Interviewer: The target is a pentraxin family member from teleost fish: MRSRRIFSSVTPDLPLSLSSFTVCLWAKPVSVSNRTVLFSYGTKRNPYEIQLLLSGTRALFTVGGEAHLVEARGVVKGGGVWTHLCGAWSSEQGIASLWADGHRVAYTPGVAEGHMLPDGGSLQLGQEKNDGGMPGFEGGFDAKLAFAGKMTGVNMWDRVLTEEEISQLALQDGEGCEQRGNVVGWGLTEIVPHGGAQFIN

The starting nanobody, numbered sequentially along the chain, is: QVQLQESGGGLVQPGGSLRLSCAASGDVSRINIVGWYRQSPGKQRELVATITSSGYTNHVYSVKGRFTISRENAKNAWYLQMNSLKPEDTGVYYCHAAMGYREKSWGQGTQVTVSS

Designer: All structures and binding outcomes here are computed predictions, not laboratory measurements.

Interviewer: With arginine in place of the binder's Asn58, is binding stronger or weaker?

Designer: Neither; it is predicted to be about equal. This CDR2 position trades a hydrogen bond to the target's Glu163 for a salt bridge, apparently an even exchange. The parent sequence stays.

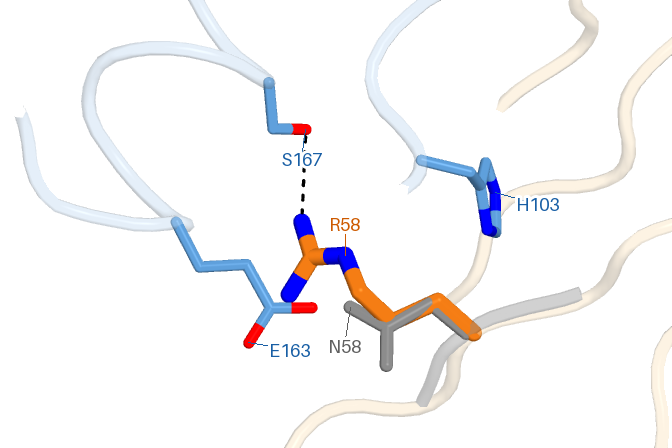
Arginine (orange) in place of Asn58 (gray), with the target's His103, Glu163 and Ser167 (blue). These views use one predicted model apiece and draw its polar contacts as dashes; the description keeps to bonds found in a majority of the models.

Interviewer: Does isoleucine in place of Asn32, in CDR1, improve recognition of the target?

Designer: Yes, predicted recognition improves. Asparagine hydrogen-bonds to the backbone of the target's Trp82 and rests against its Asp101. Isoleucine gives up the bond, keeps Asp101 and reaches the target's Trp26. Nonpolar contact with that ring plausibly outweighs the loss. This becomes the parent sequence.

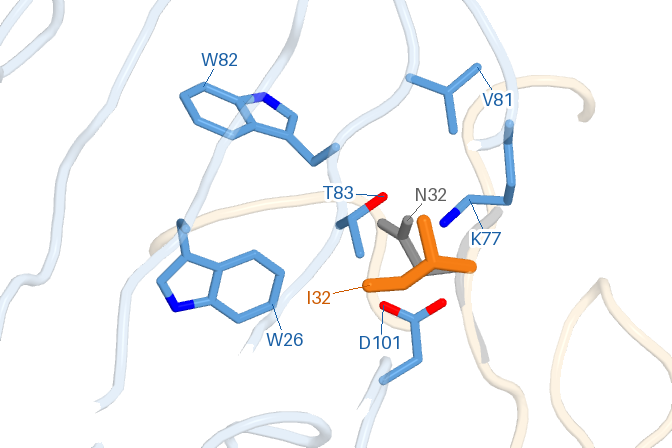
Isoleucine in place of Asn32, near the target's Trp26, Trp82 and Asp101.

Interviewer: With arginine in place of Asn58 and proline in place of Tyr101, does the binder become less sticky?

Designer: No, it is predicted to become stickier. Arg58 forms the salt bridge to the target's Glu163 and a hydrogen bond to Ser167. In CDR3, proline keeps the target's Trp26 and Thr152, exchanging Gly153 and Trp186 for Trp82. Arginine alone made no difference earlier, but on another parent, so credit is uncertain. Both mutations carry forward.

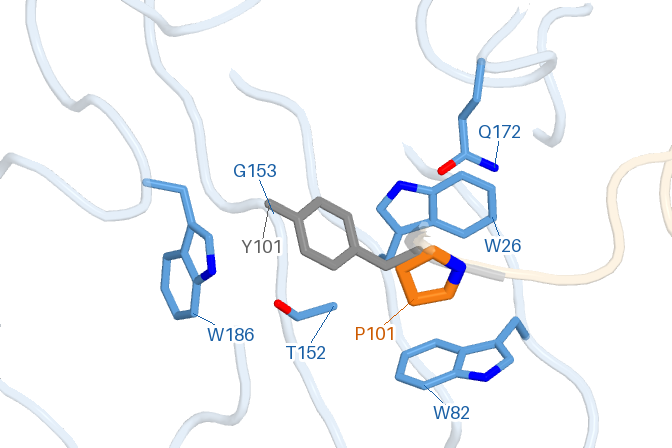
Proline in place of Tyr101, with the target's Trp26, Trp82, Thr152 and Trp186.

Interviewer: Can I order isoleucine in place of Tyr56 without worrying about losing binding?

Designer: Predicted binding holds steady. Either side chain at this CDR2 position lies against the target's His103, so an aromatic ring seems dispensable in this parent. Tyr56 stays.

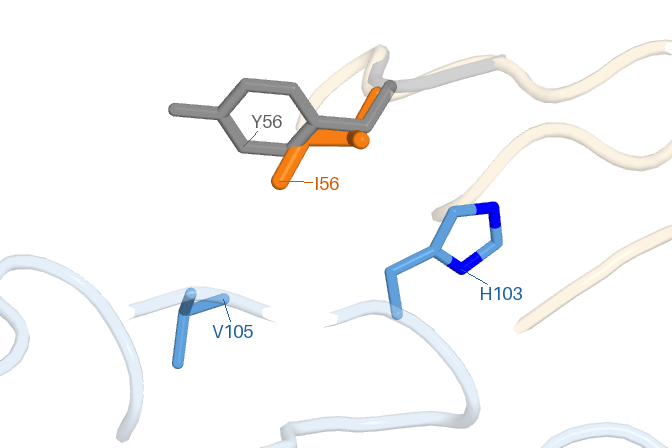
Isoleucine in place of Tyr56, beside the target's His103 and Val105.

Interviewer: What does glutamine in place of Gly100, in CDR3, do to binding?

Designer: It greatly weakens predicted binding. The backbone hydrogen bond to the target's Gln172 survives and glutamine adds contact with Trp82, so the contacts don't explain the drop. Perhaps the loop needs glycine's conformational freedom. Gly100 stays.

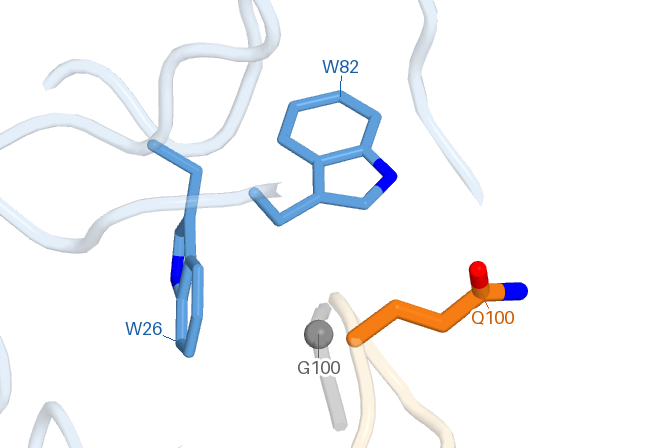
Glutamine in place of Gly100, near the target's Trp26 and Trp82.

Interviewer: Take leucine in place of Gly35, glycine in place of Tyr56 and aspartate in place of Glu103. Stronger or weaker?

Designer: Much weaker in the prediction. Leu35 presses against the target's Leu171, while the binder's Leu47 and Thr50 lose it, possibly through crowding. Gly56 nearly abandons the target's His103, and the binder's Asp103 loses glutamate's marginal contacts. No single cause is isolated, and none is kept.

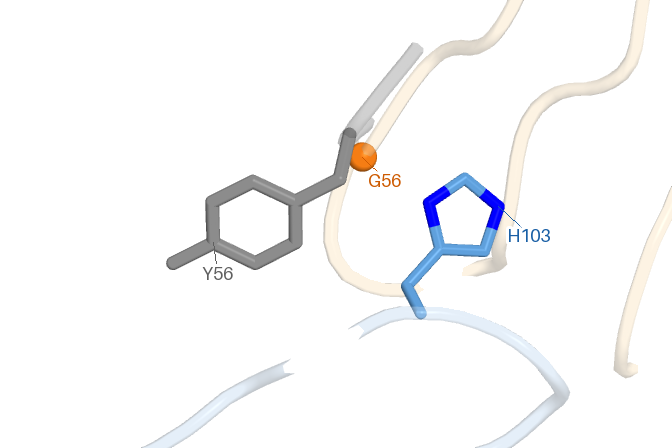
Glycine in place of Tyr56, opposite the target's His103.

Interviewer: Does glycine in place of Lys104, in CDR3, improve recognition?

Designer: No, predicted recognition is essentially unaffected. Lysine lies along the target's Gln172 and hydrogen-bonds to its backbone, whereas glycine only grazes it. A new salt bridge from the binder's Arg45 to the target's Glu175 may compensate. Lys104 stays.

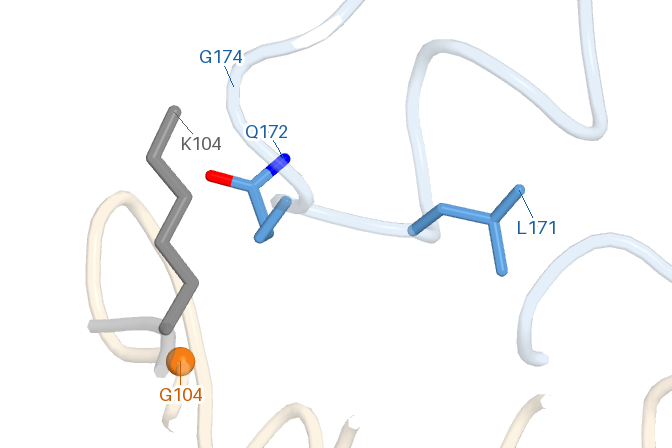
Glycine in place of Lys104, near the target's Leu171 and Gln172.

Interviewer: With isoleucine in place of Ser54, asparagine in place of Ala98 and tyrosine in place of Pro101, is the binder less sticky?

Designer: No, it is modelled as stickier. In CDR2, serine only brushes the target's Gly74, while Ile54 makes a hydrophobic contact with Val75. In CDR3, Asn98 trades contact with the target's Leu171 for a hydrogen bond to the Ala170 backbone. Tyr101 keeps proline's partners, Trp26, Trp82 and Thr152, and adds Asn201. Any of these could contribute, and all three enter the parent sequence.

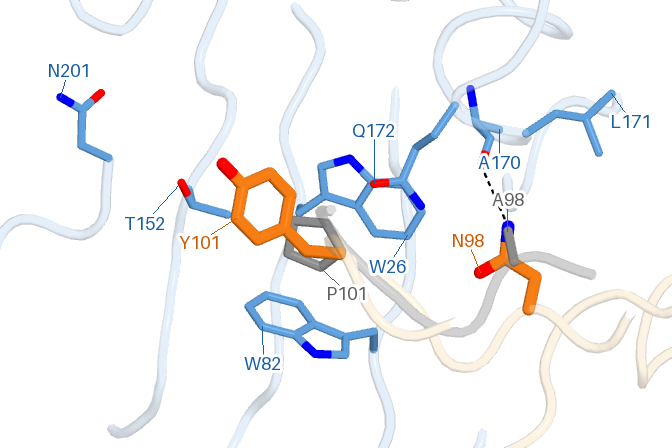
Tyrosine in place of Pro101 and asparagine in place of Ala98, with the target's Trp26, Trp82, Ala170 and Asn201.

Interviewer: Can I order histidine in place of Ser53 and lysine in place of Tyr101 without losing binding?

Designer: No, predicted binding drops. His53 engages the target's Val75 and Lys77 more than serine does. Lys101, however, loses the target's Trp26, and the binder's Tyr37 and Asn98 lose their hydrogen bonds to Asp173 and Ala170. Those losses may outweigh the gains. Neither mutation is kept.

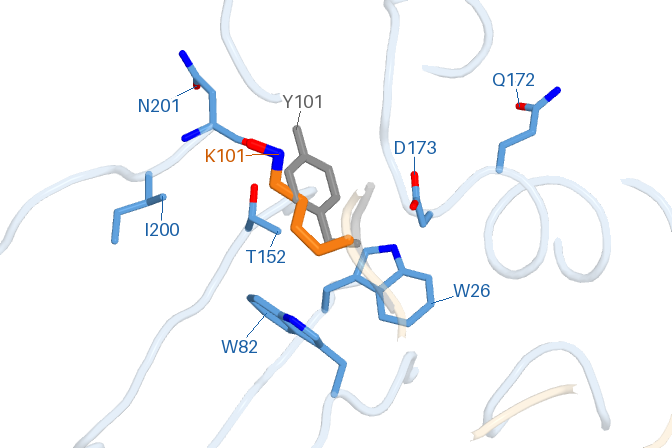
Lysine in place of Tyr101, with the target's Trp26, Trp82, Thr152 and Asn201.

Interviewer: What do methionine in place of Ile32, threonine in place of Ile54 and threonine in place of Arg102 do?

Designer: They sharply weaken predicted binding, leaving no reliable pose from which to read new contacts. In the parent, which stays, the isoleucines meet the target's Trp26, Asp101 and Val75, while Arg102 hydrogen-bonds to Gln172 and Asn201. Disturbing all three may remove too much support.

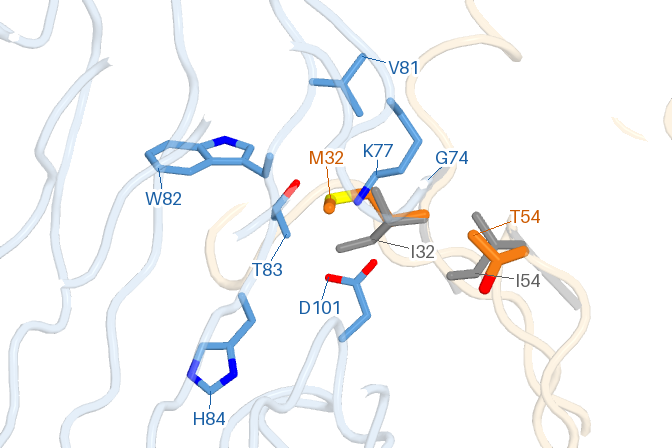
Methionine in place of Ile32 and threonine in place of Ile54, laid onto the parent's pose near the target's Gly74, Trp82 and Asp101.

Interviewer: How about leucine in place of Tyr56, serine in place of Tyr101 and arginine in place of Lys104: stronger or weaker?

Designer: Far weaker, by prediction. Leu56 keeps the target's His103 but loses Val105, and Arg104 keeps the backbone bond to Gln172 with less surrounding contact. Ser101 retains only the target's Trp82. Since positions 56 and 104 tolerated other changes earlier, the small serine is my main suspect, though it isn't isolated. The parent stands.

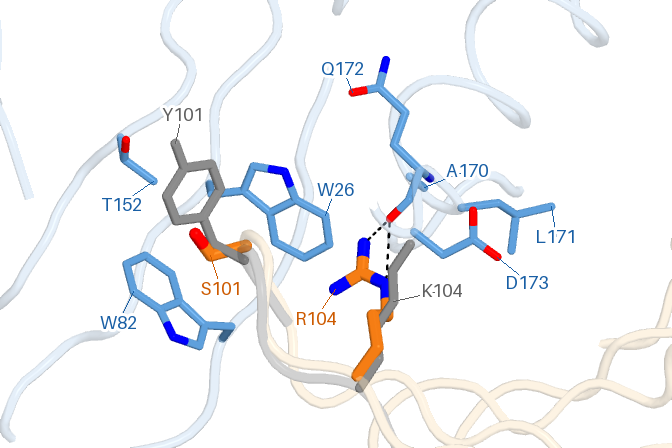
Serine in place of Tyr101 and arginine in place of Lys104, with the target's Trp26, Trp82 and Gln172.

Interviewer: Do serine in place of Ile54 and asparagine in place of Arg58 improve recognition?

Designer: No, predicted recognition worsens greatly. Ser54 loses the target's Val75. By now Arg58 has the salt bridge to Glu163 plus hydrogen bonds to the target's Gly102, His103 and Ser167, while the shorter asparagine just skims His103. The pair evidently matters, though I can't divide the effect. Ile54 and Arg58 stay.

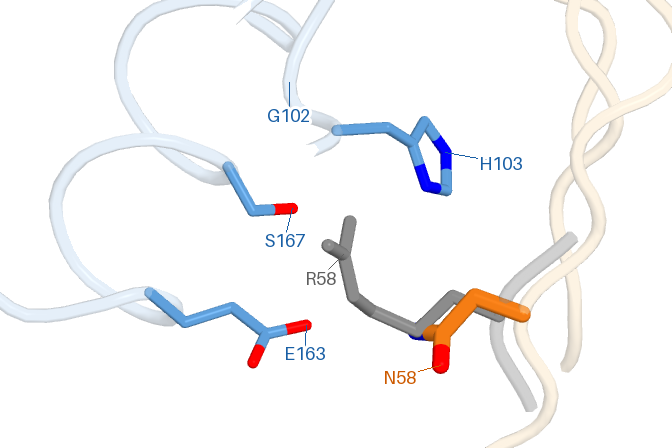
Asparagine in place of Arg58, with the target's Gly102, His103, Glu163 and Ser167.

Interviewer: With proline in place of Ile32 and serine in place of Arg102, does the binder become less sticky?

Designer: Yes, much less sticky in the model. Pro32 touches the target's Trp82 instead of Trp26 and Asp101, and may constrain CDR1. Ser102 makes no lasting contact, giving up arginine's bonds to the target's Gln172 and Asn201. Either could be responsible, and neither is kept.

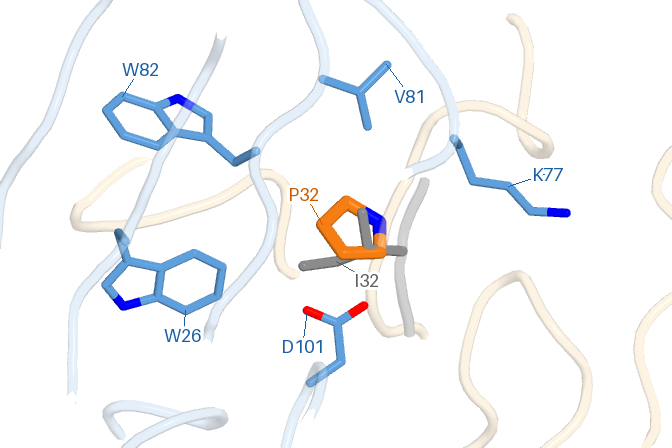
Proline in place of Ile32, near the target's Trp26, Trp82 and Asp101.

Interviewer: Can I safely order lysine in place of Ile32 with isoleucine in place of Tyr56?

Designer: No, binding is expected to fall steeply. Lys32 gains a salt bridge to the target's Asp101 and a bond to the Trp82 backbone, but loses Trp26. Ile56 keeps the target's His103 and loses Val105. Ile56 was tolerated in an earlier parent, so I suspect that charge pairing at 32 cannot replace nonpolar contact. The parent is unchanged.

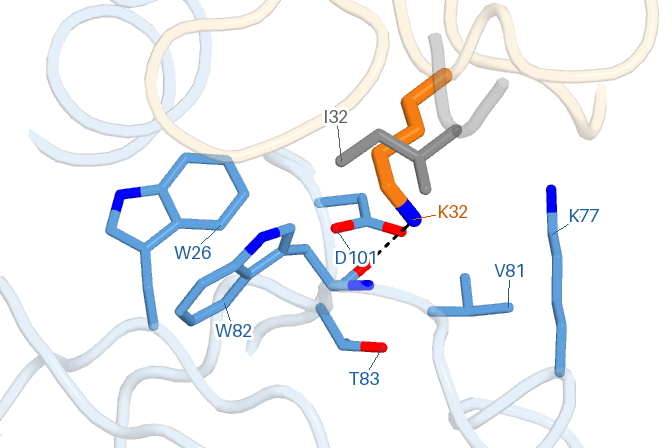
Lysine in place of Ile32, with the target's Trp26, Trp82 and Asp101.

Interviewer: What do methionine in place of Gly100, asparagine in place of Tyr101 and tyrosine in place of Lys104 do?

Designer: Predicted binding weakens greatly, and the model cannot place the binder with confidence. These mutations alter the CDR3 stretch that holds the target's Gln172 and both Trp26 and Trp82. The result fits the earlier cost of replacing Gly100, without singling it out. None carries forward.

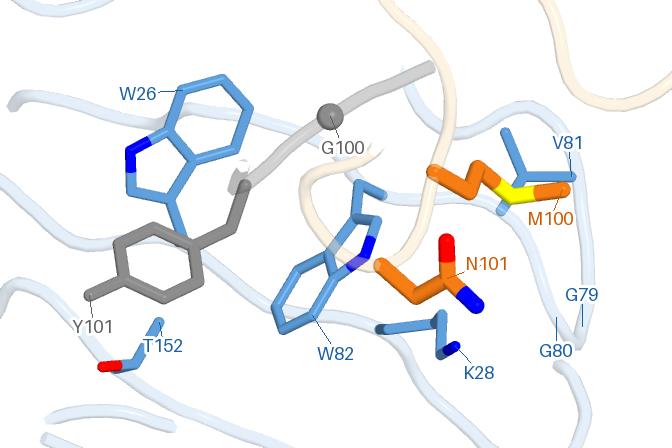
Asparagine in place of Tyr101 and methionine in place of Gly100, laid onto the parent's pose near the target's Trp26, Trp82 and Thr152.

Interviewer: With tryptophan in place of Ser29, asparagine in place of Tyr56 and glutamine in place of Tyr101, stronger or weaker?

Designer: Much weaker, as computed. Trp29 in CDR1 adds contact with the target's Gly80 and Val81, while Asn56 loses Val105. Gln101 loses Asn201 but still reaches the target's Trp26, Trp82 and Thr152, and takes over Gly100's backbone bond to Gln172. The contacts alone hardly explain so large a drop; polar side chains may replace the rings poorly. The parent stays.

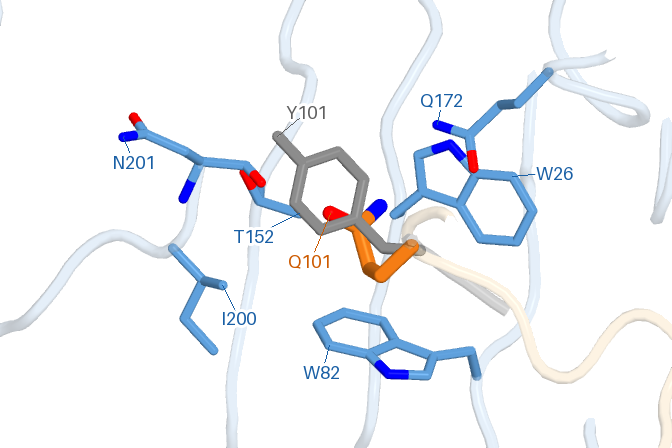
Glutamine in place of Tyr101, with the target's Trp26, Trp82, Thr152 and Gln172.

Interviewer: Does aspartate in place of Tyr101 improve recognition?

Designer: No, predicted recognition is far worse, and here the position is tested alone. Aspartate keeps the target's Trp82 but loses Trp26, Thr152 and Asn201. A short, charged side chain probably covers this aromatic patch poorly and is costly to strip of water. Tyr101 stays.

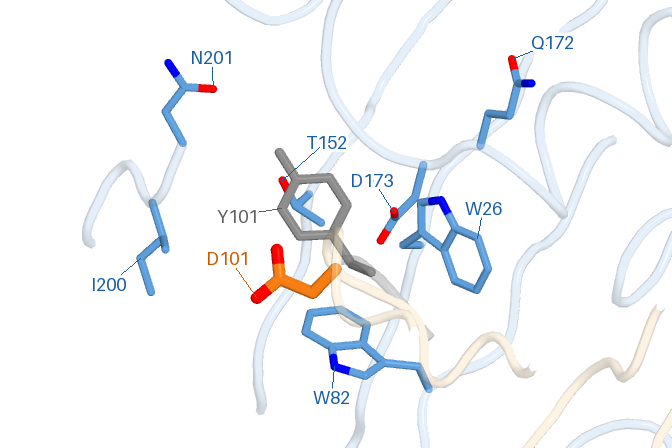
Aspartate in place of Tyr101, with the target's Trp26, Trp82, Thr152 and Asn201.

Interviewer: With leucine in place of Ile33 and alanine in place of Ser53, is the binder less sticky?

Designer: Yes, it is predicted to be less sticky. Leu33, in CDR1, keeps the target's Leu171 but loses its Asp101, while Ala53 settles against Lys77, which serine only brushes. Isoleucine's branching may fit better, but the contacts give no clear explanation. Neither mutation is kept.

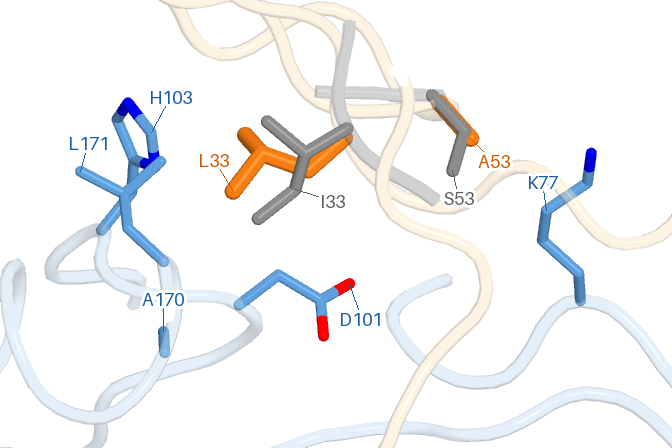
Leucine in place of Ile33 and alanine in place of Ser53, with the target's Lys77, Asp101 and Leu171.

Interviewer: Which design comes out best overall?

Designer: The parent sequence from step eight, with a confidently modelled interface and predicted binding far better than the start. It carries Ile32, Ile54, Arg58 and Asn98, with the original Tyr101 restored.

Its sequence is: QVQLQESGGGLVQPGGSLRLSCAASGDVSRIIIVGWYRQSPGKQRELVATITSIGYTRHVYSVKGRFTISRENAKNAWYLQMNSLKPEDTGVYYCHANMGYREKSWGQGTQVTVSS

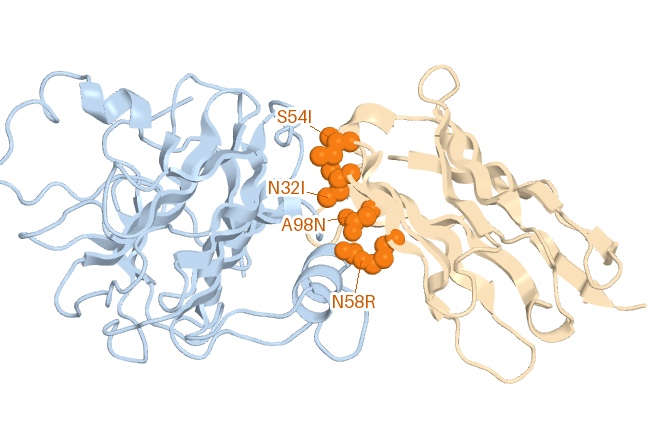
The final complex, with the target pale blue, the binder pale orange and side chains that differ from the start as orange spheres.

Interviewer: What does this target want from a binder?

Designer: The predictions favor nonpolar cover for the target's Trp26 and Trp82, supplied by the binder's Ile32 and Tyr101. Proline also serves at 101 in one setting. They favor glycine at binder position 100, whose backbone joins Arg102 in hydrogen-bonding to the target's Gln172.

On evidence from combined mutations, they also favor hydrophobic Ile54 against the target's Val75, Ile33 against Leu171, a long, positive Arg58 reaching Glu163, and Asn98 bonding to the Ala170 backbone. Binder positions 56 and 104 each tolerate a substitution, at least in an earlier parent.

Avoid aspartate at binder position 101 and glutamine at 100. Be wary of other small, polar or charged residues at 101, of replacing Ile32 and of shortening Arg102. An added salt bridge or contact does not by itself mean better predicted binding.